Antibody Fv substitutions against a helix-turn-helix protein

The target is a small helix-turn-helix protein, possibly one domain of a larger one. Its site spans helices and adjoining loops, mixing hydrophobic, polar and charged side chains.

Target sequence: MFPNLKAEMARRNISIKEISNVLGVSEKTVRNYLNGRSKISWFDVIKIQNSFFPELKVGYLFDINLKDHSFNN

Starting antibody Fv: VH: QVQLVQSGAEVKKPGSSVKVSCKASGGFLNIDDISWVRQAPGQGLEYLGWIITTIGRTKYNEKFKGRVTITADKSTSTAYMELSSLRSEDTAVYYCARRMFDPKTPVYKLYWGQGTMVTVSS VL: DVVMTQSPLSLPVTLGQPASISCRSSQSLDGEYYDPMLYWFQQRPGQSPRRLIYKVSNRDSGVPDRFSGSGSGTDFTLKISRVEAEDVGVYYCMQALQFPYTFGQGTKLEIK

Computed backbone of the complex, before any changes:
């Protein structure tokens, strides 16, 4: 889930541990956000974007598969 | 209200180092970052770098070629900027600025310290 | 580094009249996946800087609505619809798309 976020984390060498520390949650919780087992709150989306990717649009970073890109764009 | 209090003015000789502190009243939050900006007398603003206080991740303006070190101490809610190998052109007011998340209006607010005058003269 | 160029550098204005400050970047701040990271700051005499506008056109909390920002690409503008005495100071634009973040030279606004 969130393929663009995963790609940008890899590109910038940002770890799940760093995300978990910024959010104040466990690494397991972050992994569950990324694999889709847990829903991420809007506040946590904003925290990640502003801390690590302030220049990137939230819609790009947290784009999910077909539901948000399901049409022909 | 949140205040940032910086350490007092310093007079330094060329080649020495200075370490400016920036204390956040009310403590650091999980998602704070601290930026450092300077302003030479009668001149504009120049960005030095930033730190994400919870994780210690930093970024530095390459202009300073490793002369700048930015750190944070969570236990004292204090950020530091150290500038080494001082030159006369480093004479400036040094500001810290804190970006804080406001969950009521999920918009980051920006707060500034009062500034610290650093004078480099022989 | 992205160079930010302001004009005018000195702006004498009569109280109650409008003011306009131009800021130009050496490269486009537009991008398909990027927010336009252009900011405006005010520095009153003897004070620390204060953010007025974030991301081109969004007023910061507590900023009067007489301040507005606009622009795209390389050209951006800060407008003050009716200048008040408290608006005296130096205004800076800043780009935060590419590190290091860079400021314009500043525009000194004075009441004439």
């Amino acid at each position: 889930m969130f393929p663009n976020l995963k790609a940008e984390m890899a590109r910038r060498n940002i770890s799940i541990k760093e995300i978990s520390n910024v959010l104040g949650v466990s690494e397991k919780t972050v992994r569950n956000y990324l694999n889709g087992r847990s829903k991420i709150s809007w506040f946590d989306v904003i925290k990640i974007q502003n801390s690590f990717f302030p220049e990137l649009k939230v819609g790009y970073l947290f784009d999910i598969n077909l539901k948000d890109h399901s049409f022909n764009n | 209200q949140v205040q940032l209090v910086q350490s007092g003015a310093e007079v330094k000789k060329p080649g020495s180092s200075v370490k400016v502190s920036c204390k956040a009243s009310g403590g650091f939050l999980n998602i704070d970052d601290i930026s450092w900006v300077r302003q030479a007398p009668g001149q504009g603003l120049e960005y030095l770098g930033w730190i994400i206080t919870t994780i210690g991740r930093t970024k530095y303006n390459e202009k300073f070629k490793g002369r700048v070190t930015i750190t944070a101490d969570k236990s004292t809610s204090t950020a530091y900027m150290e500038l080494s190998s001082l030159r006369s052109e480093d004479t400036a007011v040094y500001y810290c600025a804190r970006r804080m998340f406001d969950p009521k209006t999920p918009v980051y607010k920006l707060y500034w310290g009062q500034g610290t005058m650093v004078t480099v003269s022989s | 580094d992205v160079v930010m160029t302001q004009s005018p550098l000195s702006l004498p204005v009569t109280l109650g009249q409008p003011a306009s400050i131009s800021c130009r970047s050496s490269q486009s701040l537009d991008g398909e996946y990027y927010d336009p990271m252009l900011y405006w700051f005010q520095q009153r005499p003897g004070q620390s800087p204060r953010r007025l506008i974030y991301k081109v056109s969004n007023r910061d909390s507590g900023v009067p609505d007489r301040f507005s920002g606009s622009g795209s690409g390389t050209d951006f503008t800060l407008k003050i619809s009716r200048v008040e005495a408290e608006d005296v100071g130096v205004y800076y634009c800043m780009q935060a798309l590419q590190f290091p973040y860079t400021f314009g030279q500043g525009t000194k606004l004075e009441i004439k």

Structures and outcomes alike are computed rather than measured, so real binding may differ. Numbering is sequential along each chain. Each mutant is compared with the parent, the best design so far.

Heavy-chain F101 in CDR-H3 rests against target F43, I46 and K47, while light-chain G31 grazes target K57. Is predicted binding gained or reduced with heavy-chain F101N/light-chain G31R? Greatly reduced, and the parent stays. No reliable pose emerges. Losing an aromatic ring from a hydrophobic patch is a plausible cause, though the added arginine could also matter.

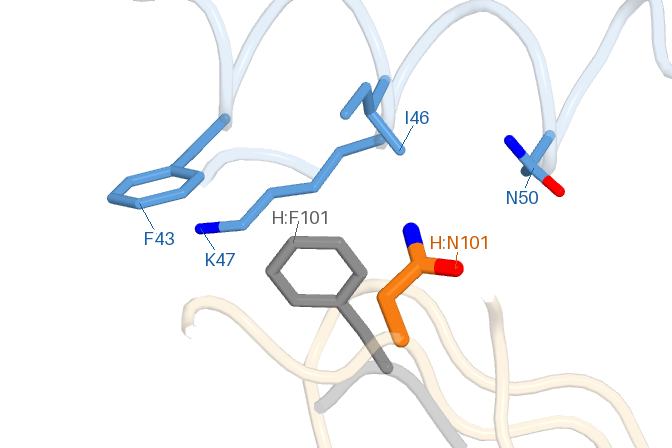
Heavy-chain F101N is overlaid on the parent's pose by target F43, I46, K47 and N50, with the old side chain gray, the new orange and the target blue. Here and below, any dashes link polar atoms that lie close in one sampled model; the text goes by what most predictions agree on, which may be fewer bonds.

Heavy-chain I31 in CDR-H1 contacts target V22 and K47. Does I31L leave predicted binding better or worse than the parent's? Neither; it looks about equal, and isoleucine stays. Leucine meets the same residues, probably because its size and hydrophobicity are so similar.

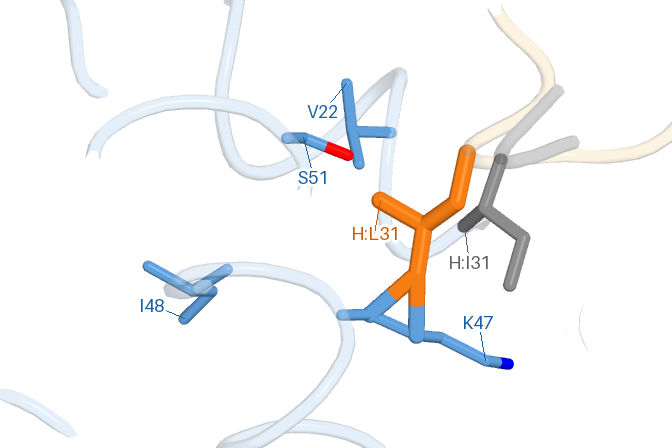
Heavy-chain I31L is shown with target V22, K47, I48 and S51.

Heavy-chain R99 in CDR-H3 hydrogen-bonds to the backbone and side chain of target N50, and light-chain Y34 in CDR-L1 lies against target E55 and L56. Is modelled binding preserved, improved or reduced following heavy-chain R99Q/light-chain Y34N? Sharply reduced, so neither is kept. The mutant cannot be placed with confidence. Both new side chains are shorter, and either may fall short of its partner.

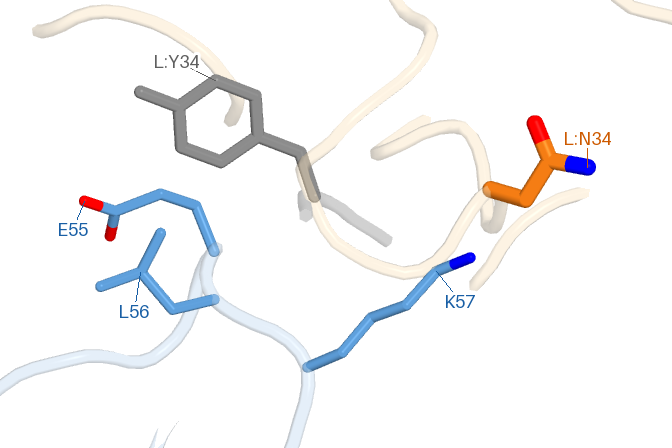
Light-chain Y34N is overlaid on the parent's pose by target E55, L56 and K57.

Light-chain Y34 contacts target E55 and L56, while light-chain K55 in CDR-L2 brushes target Q49 and P54. Would Y34V/K55S tighten or loosen the predicted grip? Loosen it greatly, and the parent stands. The binding geometry is uncertain. Shortening position 34 is again a suspect, but its effect cannot be separated from that of K55S.

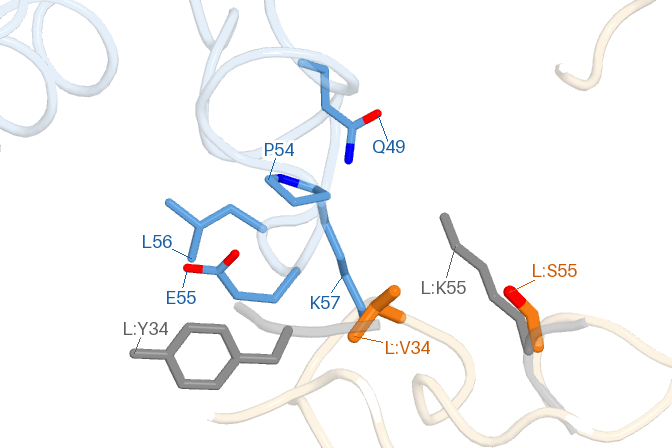
Light-chain Y34V/K55S is overlaid on the parent's pose by target Q49, P54, E55, L56 and K57.

Heavy-chain F101 sits on target F43, I46 and K47. Light-chain Y33 in CDR-L1 leans on target Y60 and shares a backbone hydrogen bond with target K57. Would one expect heavy-chain F101Y/light-chain Y33W to bind less well than the parent? Yes, much weaker binding is expected, and both are dropped. There is no dependable pose to inspect, but the extra hydroxyl or the larger ring may crowd a close fit.

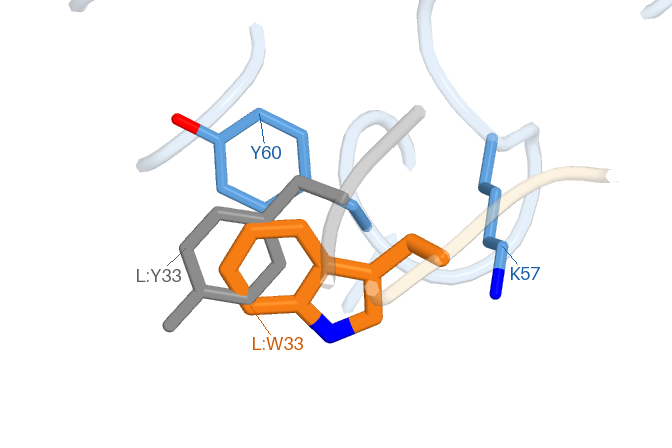
Light-chain Y33W is overlaid on the parent's pose by target K57 and Y60.

Light-chain D35 in CDR-L1 hydrogen-bonds to target E55, backbone to backbone, and light-chain Y101 in CDR-L3 skims target P54. Up, down or flat: computed binding after D35S/Y101I? Far down, leaving the parent in place. No trustworthy pose results. Serine could make the same backbone bond, so the old contacts do not readily explain the loss.

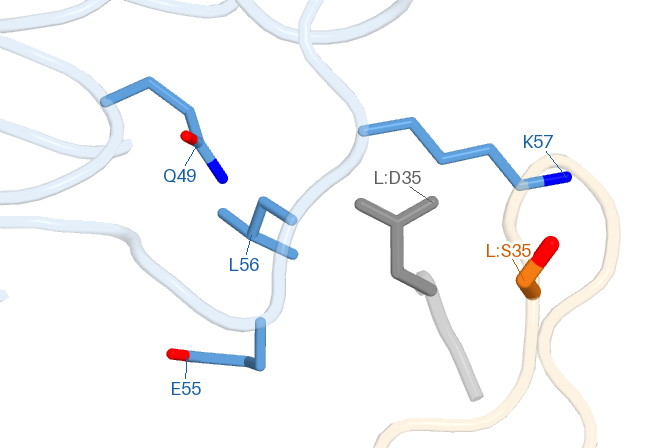
Light-chain D35S is overlaid on the parent's pose by target Q49, E55, L56 and K57.

Heavy-chain R99 hydrogen-bonds to target N50, and light-chain D35 to the backbone of target E55. Is predicted binding gained or reduced with heavy-chain R99K/light-chain D35E? Gained, and this mutant becomes the parent. Glutamate keeps the backbone bond and adds packing against target E55 and K57, whereas lysine only grazes N50. Heavy-chain R57 gains a hydrogen bond to the backbone of target R12, and heavy-chain F101 loses its packing with target K47. Glutamate's longer reach may help, but neither substitution is tested alone.

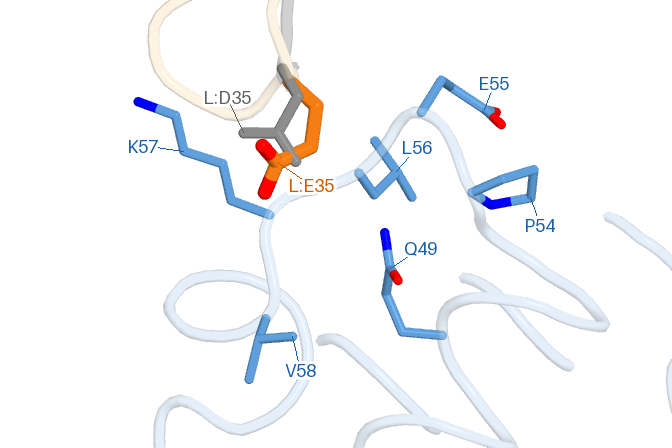
Light-chain D35E is shown with target Q49, P54, E55, L56, K57 and V58.

Heavy-chain D33 in CDR-H1 makes no consistent contact with the target. Does D33T leave predicted binding better or worse than the parent's? Better, and it is carried forward. Threonine makes no lasting contact either, so contacts do not explain the gain. Removing a charge near the interface may make it easier to shed water there.

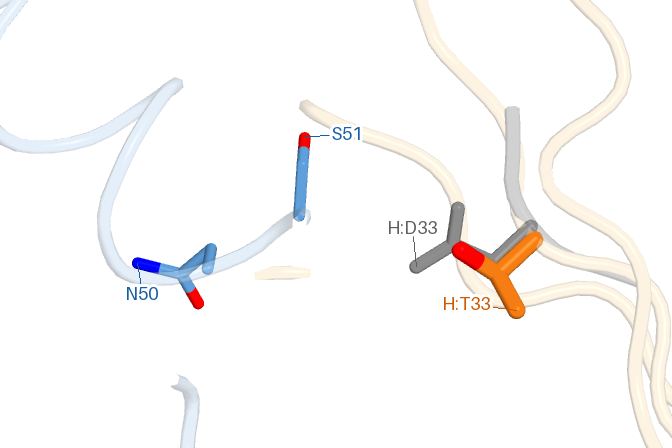
Heavy-chain D33T is shown with target N50 and S51.

Heavy-chain Y108 in CDR-H3 rests against target N50. Is modelled binding preserved, improved or reduced following Y108D? Preserved, and the parent keeps tyrosine. Aspartate hydrogen-bonds to N50, while heavy-chain P103 settles against target F43. These contacts may offset the loss of the ring.

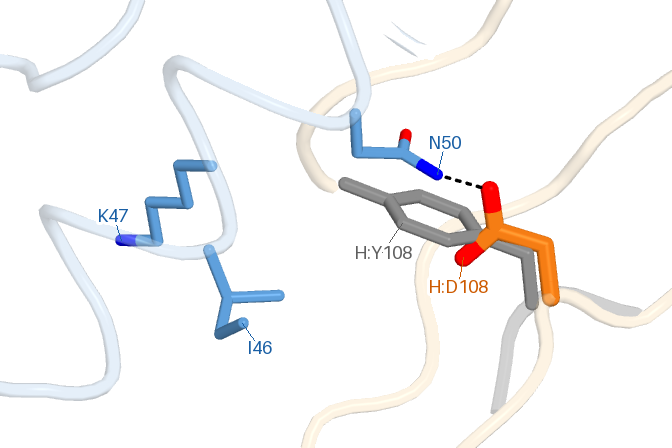
Heavy-chain Y108D is shown with target I46, K47 and N50.

Heavy-chain I31 still presses on target V22 and K47. Would I31A tighten or loosen the predicted grip? Tighten it, and alanine joins the parent. It only brushes target V22, K47 and S51, but neighbouring heavy-chain N30 now lies against V22. Since the equally bulky leucine makes little difference, a smaller side chain may let the loop sit more comfortably.

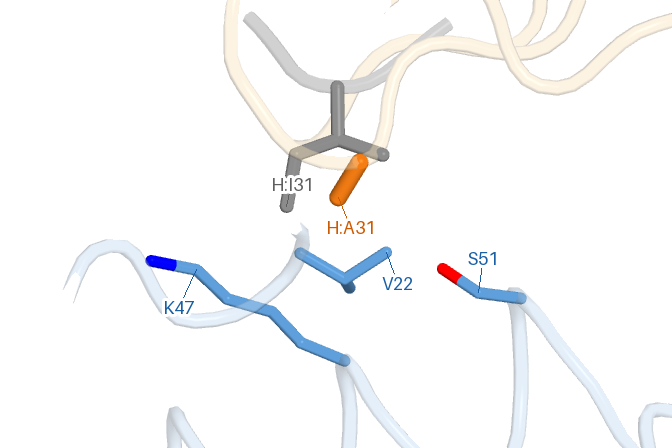
Heavy-chain I31A is shown with target V22, K47 and S51.

In CDR-H2, heavy-chain T54 hydrogen-bonds to target N21, and heavy-chain I55 contacts target E18, N21, V22 and F52. Would one expect T54A/I55V to bind less well than the parent? No, better binding is expected, and both are kept. Alanine just reaches N21, valine retains E18 and N21, and heavy-chain P106 gains contact with target I46. Less bulk may let the Fv seat better, though the credit belongs to the pair.

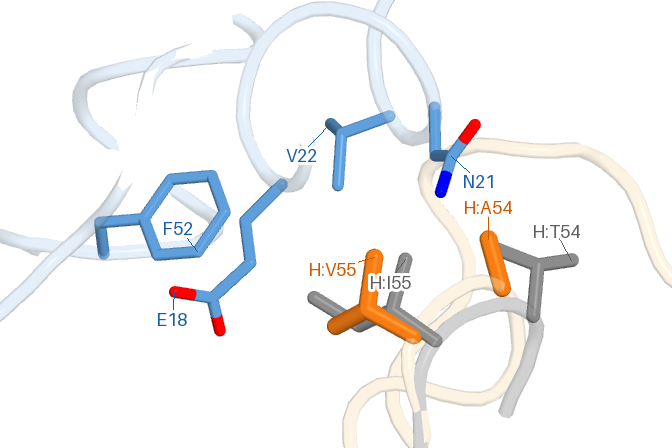
Heavy-chain T54A/I55V is shown with target E18, N21, V22 and F52.

Heavy-chain N30 in CDR-H1 lies against target V22. Up, down or flat: computed binding after N30H? Flat, so asparagine stays. Histidine contacts target V22 and G24 and hydrogen-bonds to the backbone of target N21, a residue that heavy-chain A54 now also rests on. The cost of burying polar groups may cancel these additions.

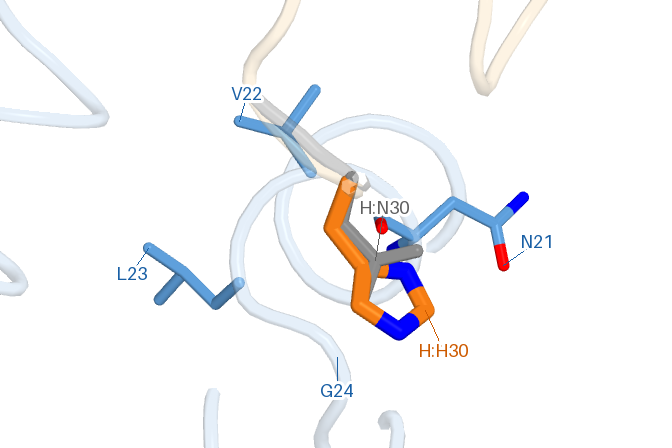
Heavy-chain N30H is shown with target N21, V22, L23 and G24.

Heavy-chain P106 in CDR-H3 sits against target F43 and I46. Is predicted binding gained or reduced with P106L? Neither; it is about unchanged, and proline stays. Leucine retains only F43, and heavy-chain Y108 loses its packing with target K47. Either nonpolar side chain seems adequate beside the target's aromatic ring.

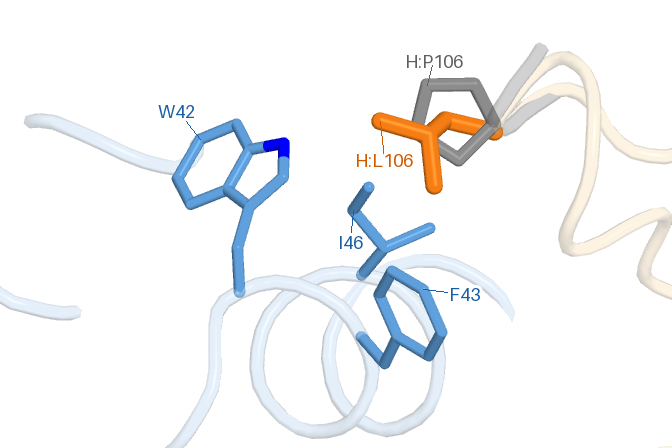
Heavy-chain P106L is shown with target W42, F43 and I46.

Heavy-chain R57 in CDR-H2 forms a salt bridge with target E18, hydrogen-bonds to the backbone of target R12 and N13, and lies along target I14 and F52. Light-chain Y33 contacts target Y60 and the backbone of target K57. Does heavy-chain R57Y/light-chain Y33S leave predicted binding better or worse than the parent's? Far worse, and neither is kept. Tyrosine retains only I14, and heavy-chain Y108 loses its packing with target K47. Serine preserves the contacts of Y33, which points to the lost charge and hydrogen bonds of arginine as the likelier cause.

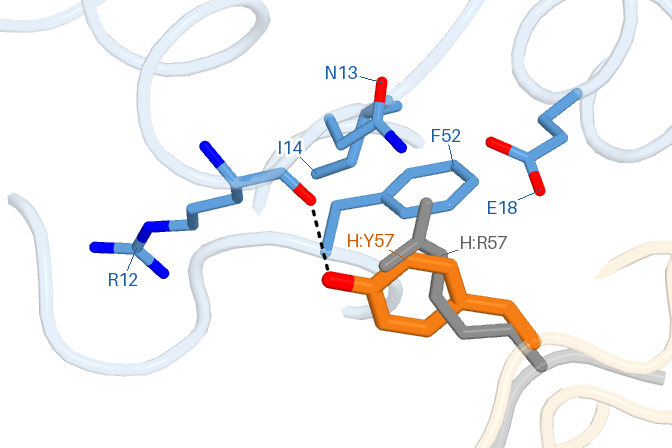
Heavy-chain R57Y is shown with target R12, N13, I14, E18 and F52.

Light-chain Y34 rests on target E55 and L56. Is modelled binding preserved, improved or reduced following Y34R? Preserved, and tyrosine stays. Arginine keeps only the L56 contact, while heavy-chain A54 settles against target N21. A ring appears dispensable here. Length may matter more, although the shorter asparagine and valine appear only alongside other substitutions.

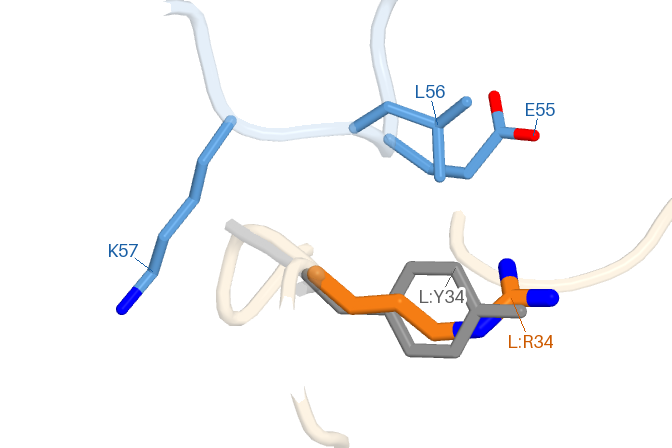
Light-chain Y34R is shown with target E55, L56 and K57.

The best design overall combines heavy-chain I31A/D33T/T54A/I55V/R99K with light-chain D35E. It is predicted to bind far better than the start, with a confidently modelled interface.

Final sequence: VH: QVQLVQSGAEVKKPGSSVKVSCKASGGFLNADTISWVRQAPGQGLEYLGWIITAVGRTKYNEKFKGRVTITADKSTSTAYMELSSLRSEDTAVYYCARKMFDPKTPVYKLYWGQGTMVTVSS VL: DVVMTQSPLSLPVTLGQPASISCRSSQSLDGEYYEPMLYWFQQRPGQSPRRLIYKVSNRDSGVPDRFSGSGSGTDFTLKISRVEAEDVGVYYCMQALQFPYTFGQGTKLEIK

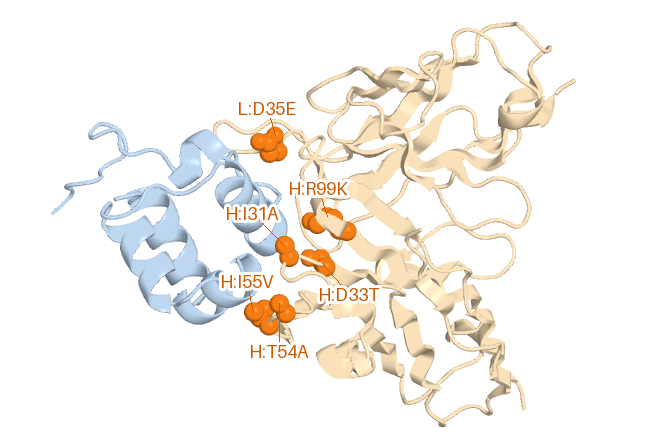
The final complex shows the target in pale blue and the binder in pale orange, with side chains that differ from the start as orange spheres.

Against this target, the predictions favor arginine at heavy-chain 57, facing target E18 and the backbone of target R12 and N13. They favor nonpolar cover for target F43, I46 and K47, supplied by heavy-chain F101, P103, P106 and Y108, with some latitude at 106 and 108. Heavy-chain I52 covers target S51 and F52, and in the final model heavy-chain K99 hydrogen-bonds to the backbone of target N50. Light-chain Y33, Y34, E35 and M37 hold the target's P54 to K57 loop through packing and backbone hydrogen bonds, with a long side chain apparently suiting 34 and an acidic one suiting 35.

The predictions also favor small residues at heavy-chain 31 and, taken together, 54 and 55, plus threonine over aspartate at heavy-chain 33. They argue against replacing heavy-chain R57 or F101, removing the charge at heavy-chain 99 or light-chain 35, or shortening light-chain 34, although each of these cautions rests on paired substitutions.